# Nanobody swaps against a carboxymuconolactone decarboxylase-like protein

The target was a carboxymuconolactone decarboxylase-like domain-containing protein from Actinomycetes.

Target sequence: MTPITSRKELAAAYQRIFAVVPPSLEVKESTYDNQGMGDVIDAIENTRMAVLEAGPMTPREVQLVQLGMCAVMAYDAGAGLHANAAIAHGATEADLLQVTQIAWVTAGAVGFNTAFTAVKNATK

Starting nanobody, numbered sequentially: EVQLQASGGGLVQPGGSLRLSCAASGIISRGYPVSWYRQAPGKQREVVATILSDGIQLYQDSVEGRFTISRDMAKNTVYLQMNSLKPEDTAVYFCNALDDESDNKLYWGQGTQVTVSS

A model of the two together, with the target as the first chain:
Amino acid sequence: MTPITSRKELAAAYQRIFAVVPPSLEVKESTYDNQGMGDVIDAIENTRMAVLEAGPMTPREVQLVQLGMCAVMAYDAGAGLHANAAIAHGATEADLLQVTQIAWVTAGAVGFNTAFTAVKNATK
Amino acid sequence: EVQLQASGGGLVQPGGSLRLSCAASGIISRGYPVSWYRQAPGKQREVVATILSDGIQLYQDSVEGRFTISRDMAKNTVYLQMNSLKPEDTAVYFCNALDDESDNKLYWGQGTQVTVSS
């Protein structure tokens, strides 16, 4: 994978992986660039892309895994992001509902409620 | 409260043009990125174009050179100008934006049907 070195390349990678470009990405990039710290952001984002894109799992599978992890952590914003990204990569509602059940078995009501809210919002 | 409204679809002949609109106060006045997606029957929803906060434009390869995304801050509207339309552009078109001030809530507009047919 060619290293990402520009805002346009990074935005394209986010669009490919998550199907959105969060406003916070652009603010984060400029904030650290203004302090001469853009290389750290580049390193973090290149590592993310390598992990999410270079392995054997399909993009759909990767996003379903991240949805489940965010659900267990009760991280609503991440669960929402990854539910939407999973749909963009072909996840069905049935796939997403299974993740809510996996989250329930793994983490009880906290995992279930977080995943279910994200899935409900994403499938409206 | 942020609301997205997509409009401007219709039936057009191959080679024709349409301009889609995505109206959203709050999102567009803050300059958040806005994307257009499309979904053809039996296909996955795919990104078509994105306009970033600083005005940088991203396009899917199959539409680059034919489609133009733009933003009008005064009208709180993002446009997708679609020229040289082809039958494979037939789809329901959606706009979206992510509001990171609301726990990364993803807002979708209603879809608008674009049909390119003789």
């Amino acid at each position: 994978m060619t290293p990402i070195t520009s805002r346009k390349e990074l935005a394209a990678a986010y669009q490919r992986i998550f199907a959105v470009v969060p406003p916070s990405l652009e603010v984060k990039e400029s904030t650290y660039d203004n302090q001469g710290m853009g290389d750290v952001i580049d390193a973090i984002e290149n590592t993310r892309m390598a992990v999410l894109e270079a392995g054997p799992m399909t993009p759909r599978e990767v996003q379903l895994v991240q949805l489940g992890m965010c659900a267990v952590m009760a991280y609503d914003a991440g669960a929402g992001l990854h539910a939407n990204a999973a749909i963009a990569h072909g996840a069905t509602e049935a796939d997403l509902l299974q993740v809510t059940q996996i989250a329930w078995v793994t983490a009880g009501a906290v995992g279930f409620n977080t995943a279910f809210t994200a899935v409900k919002n994403a499938t409206k | 409260e942020v609301q997205l409204q997509a409009s401007g679809g219709g039936l057009v002949q191959p080679g024709g043009s349409l301009r889609l609109s995505c109206a959203a106060s709050g999102i567009i006045s803050r300059g958040y990125p806005v994307s257009w997606y499309r979904q053809a029957p039996g296909k996955q929803r795919e990104v078509v174009a994105t306009i970033l906060s600083d005005g940088i434009q991203l396009y899917q390869d199959s539409v680059e050179g034919r489609f133009t995304i733009s933003r009008d801050m005064a009208k709180n509207t993002v446009y997708l100008q679609m020229n040289s339309l082809k039958p494979e552009d037939t789809a329901v078109y959606f706009c979206n934006a992510l509001d990171d001030e609301s726990d990364n809530k993803l807002y979708w507009g209603q879809g608008t049907q674009v049909t390119v047919s003789s």

All structures and effects were computed predictions, and none was confirmed by experiment.

## T to H at position 50

Predicted affinity fell with this CDR2 swap. Neither the candidate nor the starting template could be placed reliably on the target, so contacts offered no explanation.

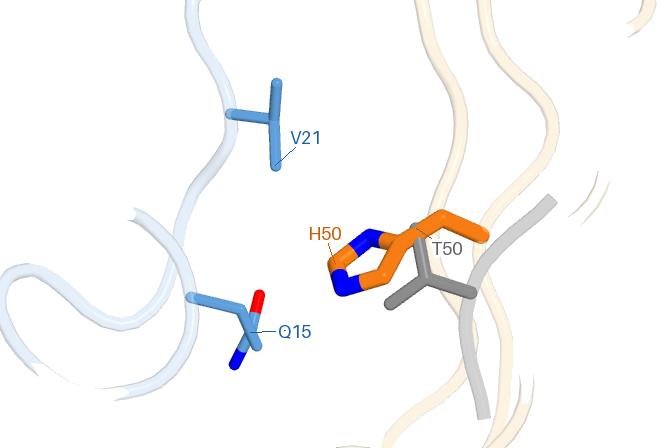
T to H at position 50, with the old side chain gray, the new one orange, and target Q15 and V21 blue. In every panel, a dashed line is a polar contact in that particular model; the text goes by what most predictions agree on, which may be fewer bonds.

## T to M at position 50

Methionine was also expected to reduce affinity. The binding mode remained uncertain, and the starting sequence stayed the template.

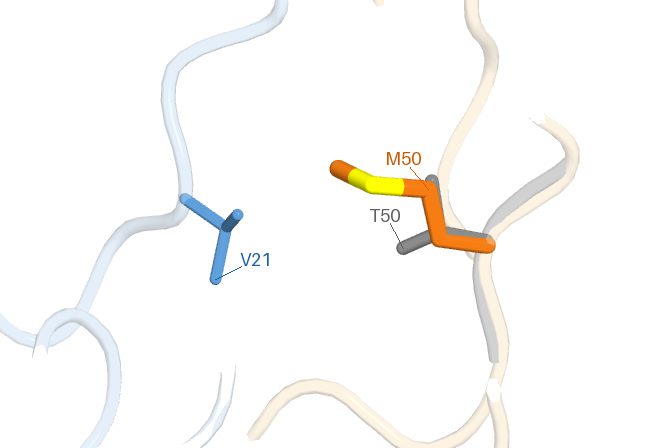
T to M at position 50 near target V21, with the old binder overlaid on the new pose.

## D to S at position 54 and L to W at position 98

Predicted affinity rose sharply, and this candidate became the template. A defined pose emerged: S54 in CDR2 hydrogen-bonded to target E26, while W98 in CDR3 lay against target V20, P22 and P23. Removing aspartate may have relieved repulsion from the glutamate, and tryptophan offered a broad face to nonpolar residues, but neither swap could be credited separately.

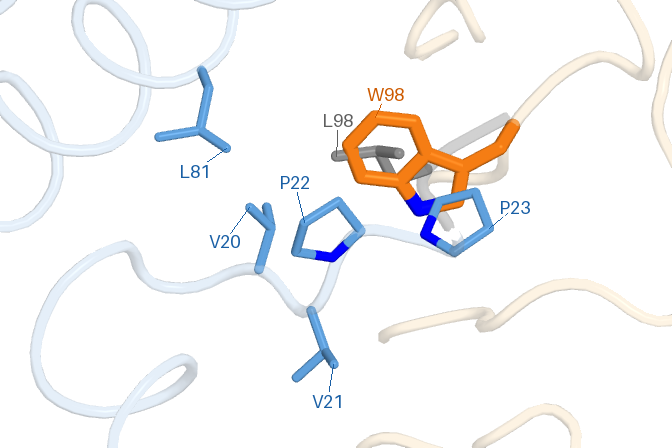
L to W at position 98 with target V20, P22, P23 and L81.

## L to G at position 58 and L to M at position 106

This pair was predicted to be severely damaging and was dropped. Binder L58 had rested on target K8, A11 and A12, whereas L106 had only grazed target V20 and N84. No reliable pose remained, plausibly because glycine left that helix uncovered, though methionine may have contributed.

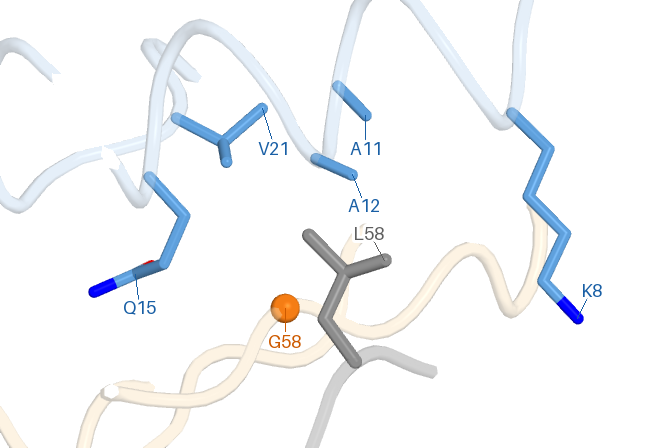
L to G at position 58 with target K8, A11 and A12.

## S to K at position 53 and I to Q at position 56

These swaps were predicted to destabilize the complex greatly, so the template stood. Binder K53 kept the backbone hydrogen bond to target E26 but lost the one from serine's side chain. Binder Q56, like isoleucine, leaned on target K8. A well-placed hydroxyl may have mattered more than an opposite charge, or the more polar glutamine may have packed less well.

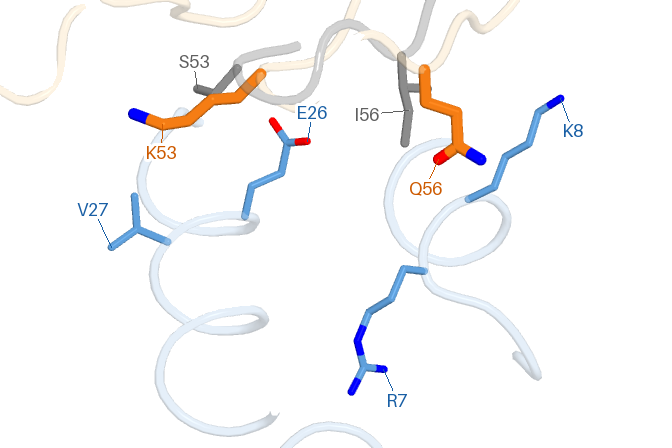
S to K at position 53 and I to Q at position 56 with target K8 and E26.

## N to Y at position 104

Tyrosine was predicted to be tolerated, without a clear gain, and was not kept. Binder N104 had brushed target A77, while the ring covered target D76 and A77. Binder L58 also reached target Q15, yet the extra contact brought no evident benefit.

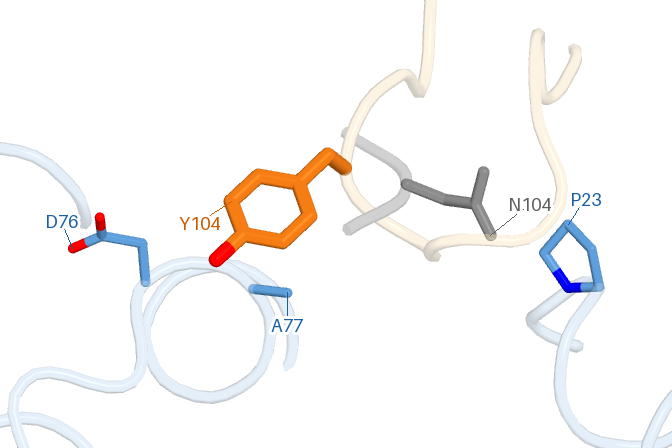
N to Y at position 104 with target D76 and A77.

## L to I at position 58 and N to S at position 104

Predicted affinity held about level, leaving the template unchanged. Binder I58 still covered target A11 and A12, trading K8 for Q15, and binder S104 made no lasting contact. Position 58 apparently accepted another branched hydrophobic residue.

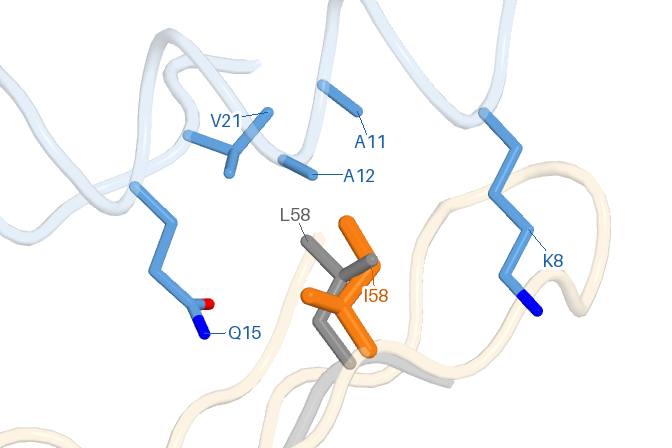
L to I at position 58 with target K8, A11, A12 and Q15.

## Y to D at position 107

This swap was expected to enhance affinity and entered the template. Neither side chain touched the target consistently, suggesting an indirect effect. Binder Q44 gained a hydrogen bond to the backbone of target I87, binder D100 met target P22, and binder W98 exchanged target P23 for N84.

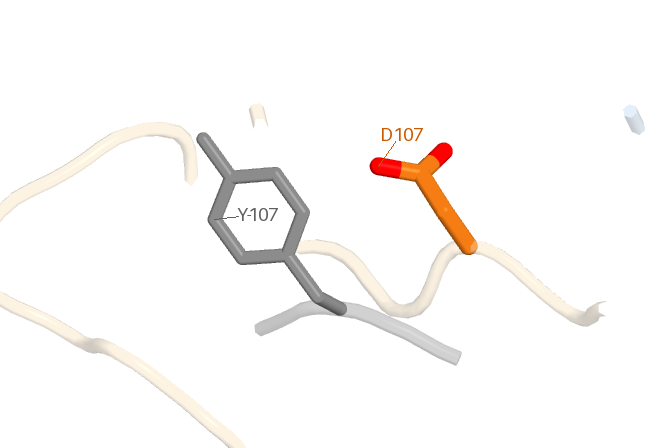
Y to D at position 107, with the old binder overlaid on the new pose and no target residue near enough to draw.

## Y to R at position 32 and L to R at position 52

Predicted affinity fell steeply, and both swaps were discarded. Binder R32 lost tyrosine's contact with target P23. Binder R52 retained leucine's contacts with target A11, V21 and E26 and added a salt bridge to E29, but binder D100 let go of target P22 and S24. Placing a charge against a partly nonpolar patch may have cost more than the bridge returned.

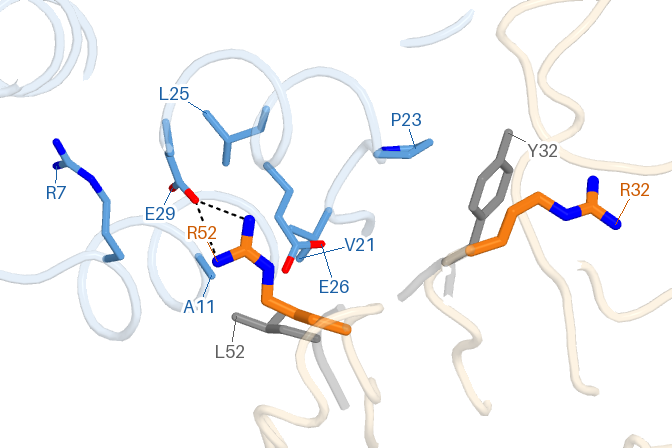
Y to R at position 32 and L to R at position 52 with target V21, P23, E26 and E29.

## Y to M at position 32 and L to V at position 58

The pair was predicted to be advantageous and was carried forward. Binder M32 only skimmed target P23, and binder V58 kept target A11, A12 and Q15 while releasing K8. Elsewhere, binder V47 reached target A19, and binder T50 gained a backbone hydrogen bond to target Q15 and contact with V21. Binder D100 and L106 lost packing against target S24 and V20, respectively. The smaller side chains may together have let CDR2 settle closer.

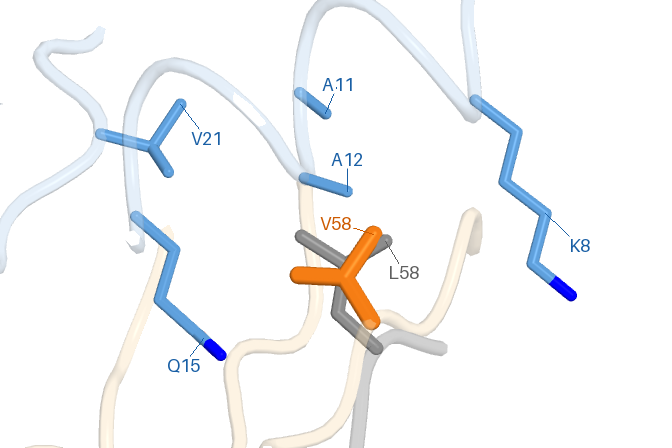
L to V at position 58 with target A11, A12 and Q15.

## T to V at position 50 and L to F at position 52

A large drop in predicted affinity ruled this candidate out. Binder T50 had hydrogen-bonded to target Q15, and binder L52 had fitted against target A11, V21 and E26. With the swaps, the pose became uncertain. Valine's lack of a hydroxyl, phenylalanine's bulk or both could have been responsible.

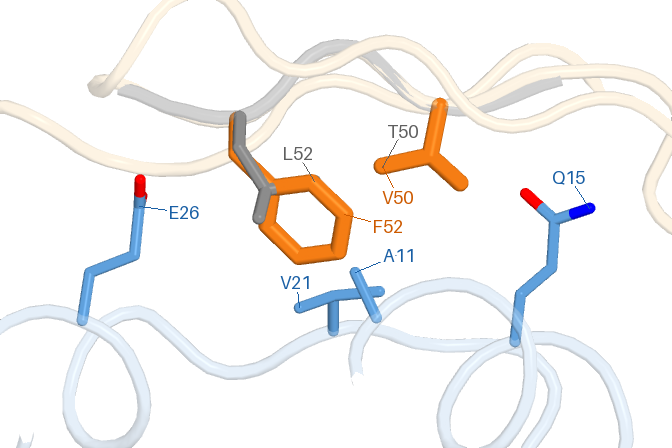
T to V at position 50 and L to F at position 52, overlaid on the earlier pose, with target A11, Q15, V21 and E26.

## L to K at position 52

Lysine alone was expected to reduce affinity greatly and was rejected. Like arginine, it kept leucine's contacts and formed a salt bridge to target E29. CDR3 rearranged, gaining some contacts but losing others, including binder D100 with target P22 and binder K105 with target N121. This supported the inference that a long, charged side chain was a poor fit here.

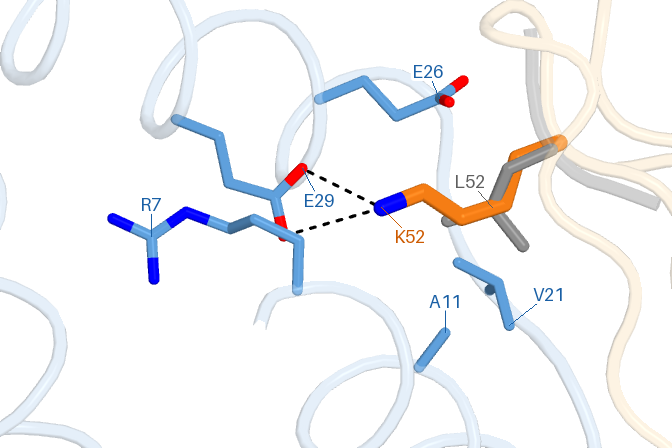
L to K at position 52 with target A11, V21, E26 and E29.

## L to N at position 52 and Y to H at position 59

These swaps were predicted to destabilize the complex and were set aside. Binder N52 kept target E26 but lost A11 and V21, and binder S54 lost a hydrogen bond to target E26. Either residue at position 59 made only glancing contact with target Q15, so lost hydrophobic packing at position 52 seemed the likelier cause.

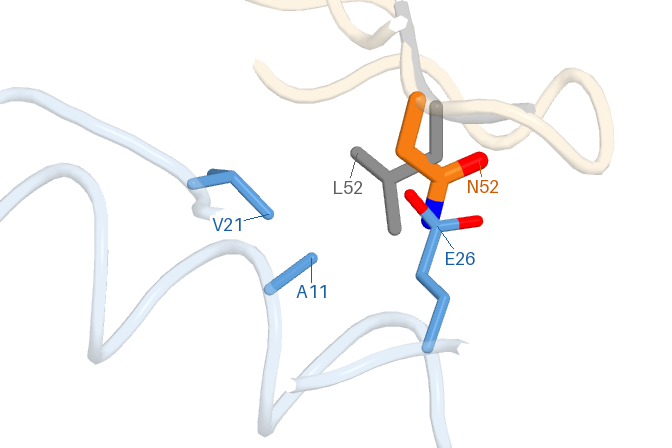
L to N at position 52 with target A11, V21 and E26.

## W to F at position 98 and D to S at position 99

Predicted affinity fell, and the template was retained. Binder W98 had spanned target V20, P22, G80, L81 and N84, while phenylalanine reached only V20 and P23. Binder S99 lost aspartate's faint contact with target P23, and binder D100 and N104 also lost contacts. The smaller ring probably could not bridge the target's loop and helix, although it was not tested alone.

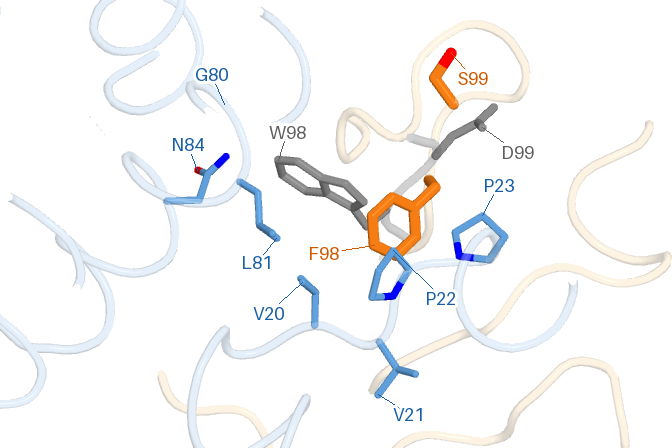
W to F at position 98 and D to S at position 99 with target V20, P22, P23, L81 and N84.

## Q to T at position 57

Threonine left predicted affinity essentially unchanged and was not adopted. A marginal contact with target K8 became a backbone hydrogen bond, with no apparent advantage.

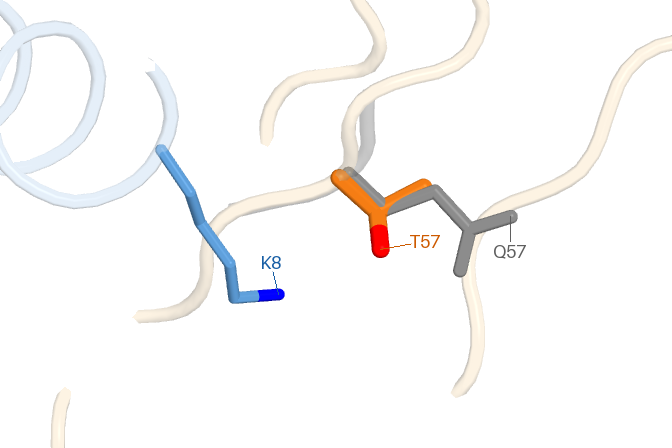
Q to T at position 57 with target K8.

## T to W at position 50 and L to I at position 52

This combination was predicted to be highly damaging and was not kept. The candidate had no dependable pose. Tryptophan could have crowded the site where binder T50 met target Q15 and V21, while isoleucine's different branching could have disturbed the neighbouring packing.

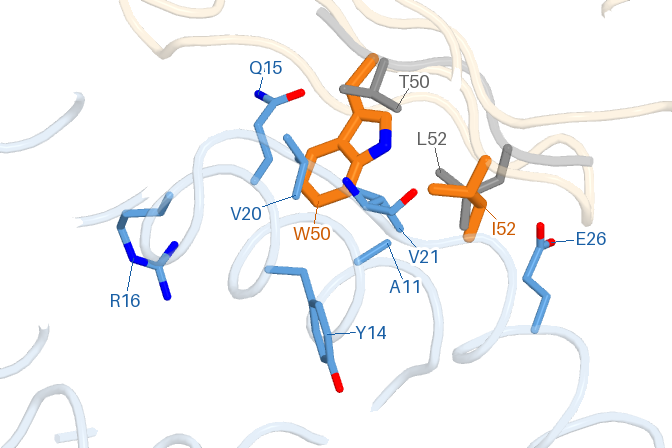
T to W at position 50 and L to I at position 52, overlaid on the earlier pose, with target A11, Q15, V21 and E26.

## The final template

The best design had far higher predicted affinity than the start and a confidently modelled interface. It carried Y to M at position 32, D to S at position 54, L to V at position 58, L to W at position 98 and Y to D at position 107.

Final sequence: EVQLQASGGGLVQPGGSLRLSCAASGIISRGMPVSWYRQAPGKQREVVATILSSGIQVYQDSVEGRFTISRDMAKNTVYLQMNSLKPEDTAVYFCNAWDDESDNKLDWGQGTQVTVSS

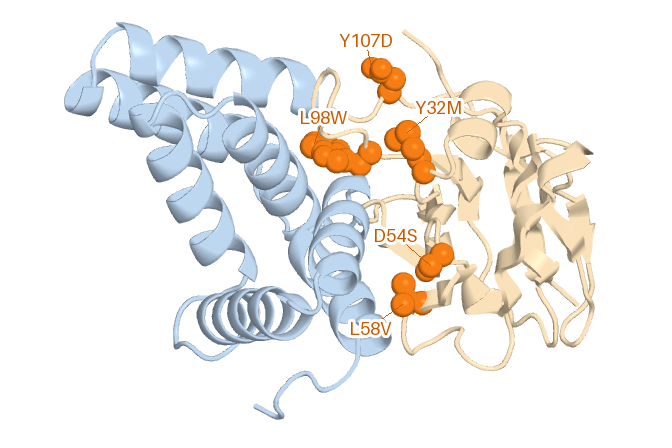
The final complex, with the target pale blue, the binder pale orange and the changed side chains as orange spheres.

## What the predictions favored

In CDR2, the predictions favored small hydroxyl-bearing residues for hydrogen bonding: binder T50 at target Q15, and binder S53 and S54 at target E26. Beside them, they favored aliphatic side chains, with binder L52 against target A11 and V21, binder I56 against target R7 and K8, and valine, leucine or isoleucine at position 58 against target A11 and A12.

In CDR3, they favored a large aromatic residue, W98, linking target V20 and P22 with G80, L81 and N84. Binder D100 added a hydrogen bond to target S24. Aspartate was preferred to tyrosine at position 107 and paired with target K124 in the final model, although that salt bridge was not evident when the swap was made. Binder positions 57 and 104 tolerated the alternatives tried.

The predictions argued against bulky residues at binder position 50 and positive charge at position 52, even with a salt bridge on offer. From paired swaps only, they also disfavored lysine at 53, asparagine at 52, glycine at 58 and a smaller ring at 98.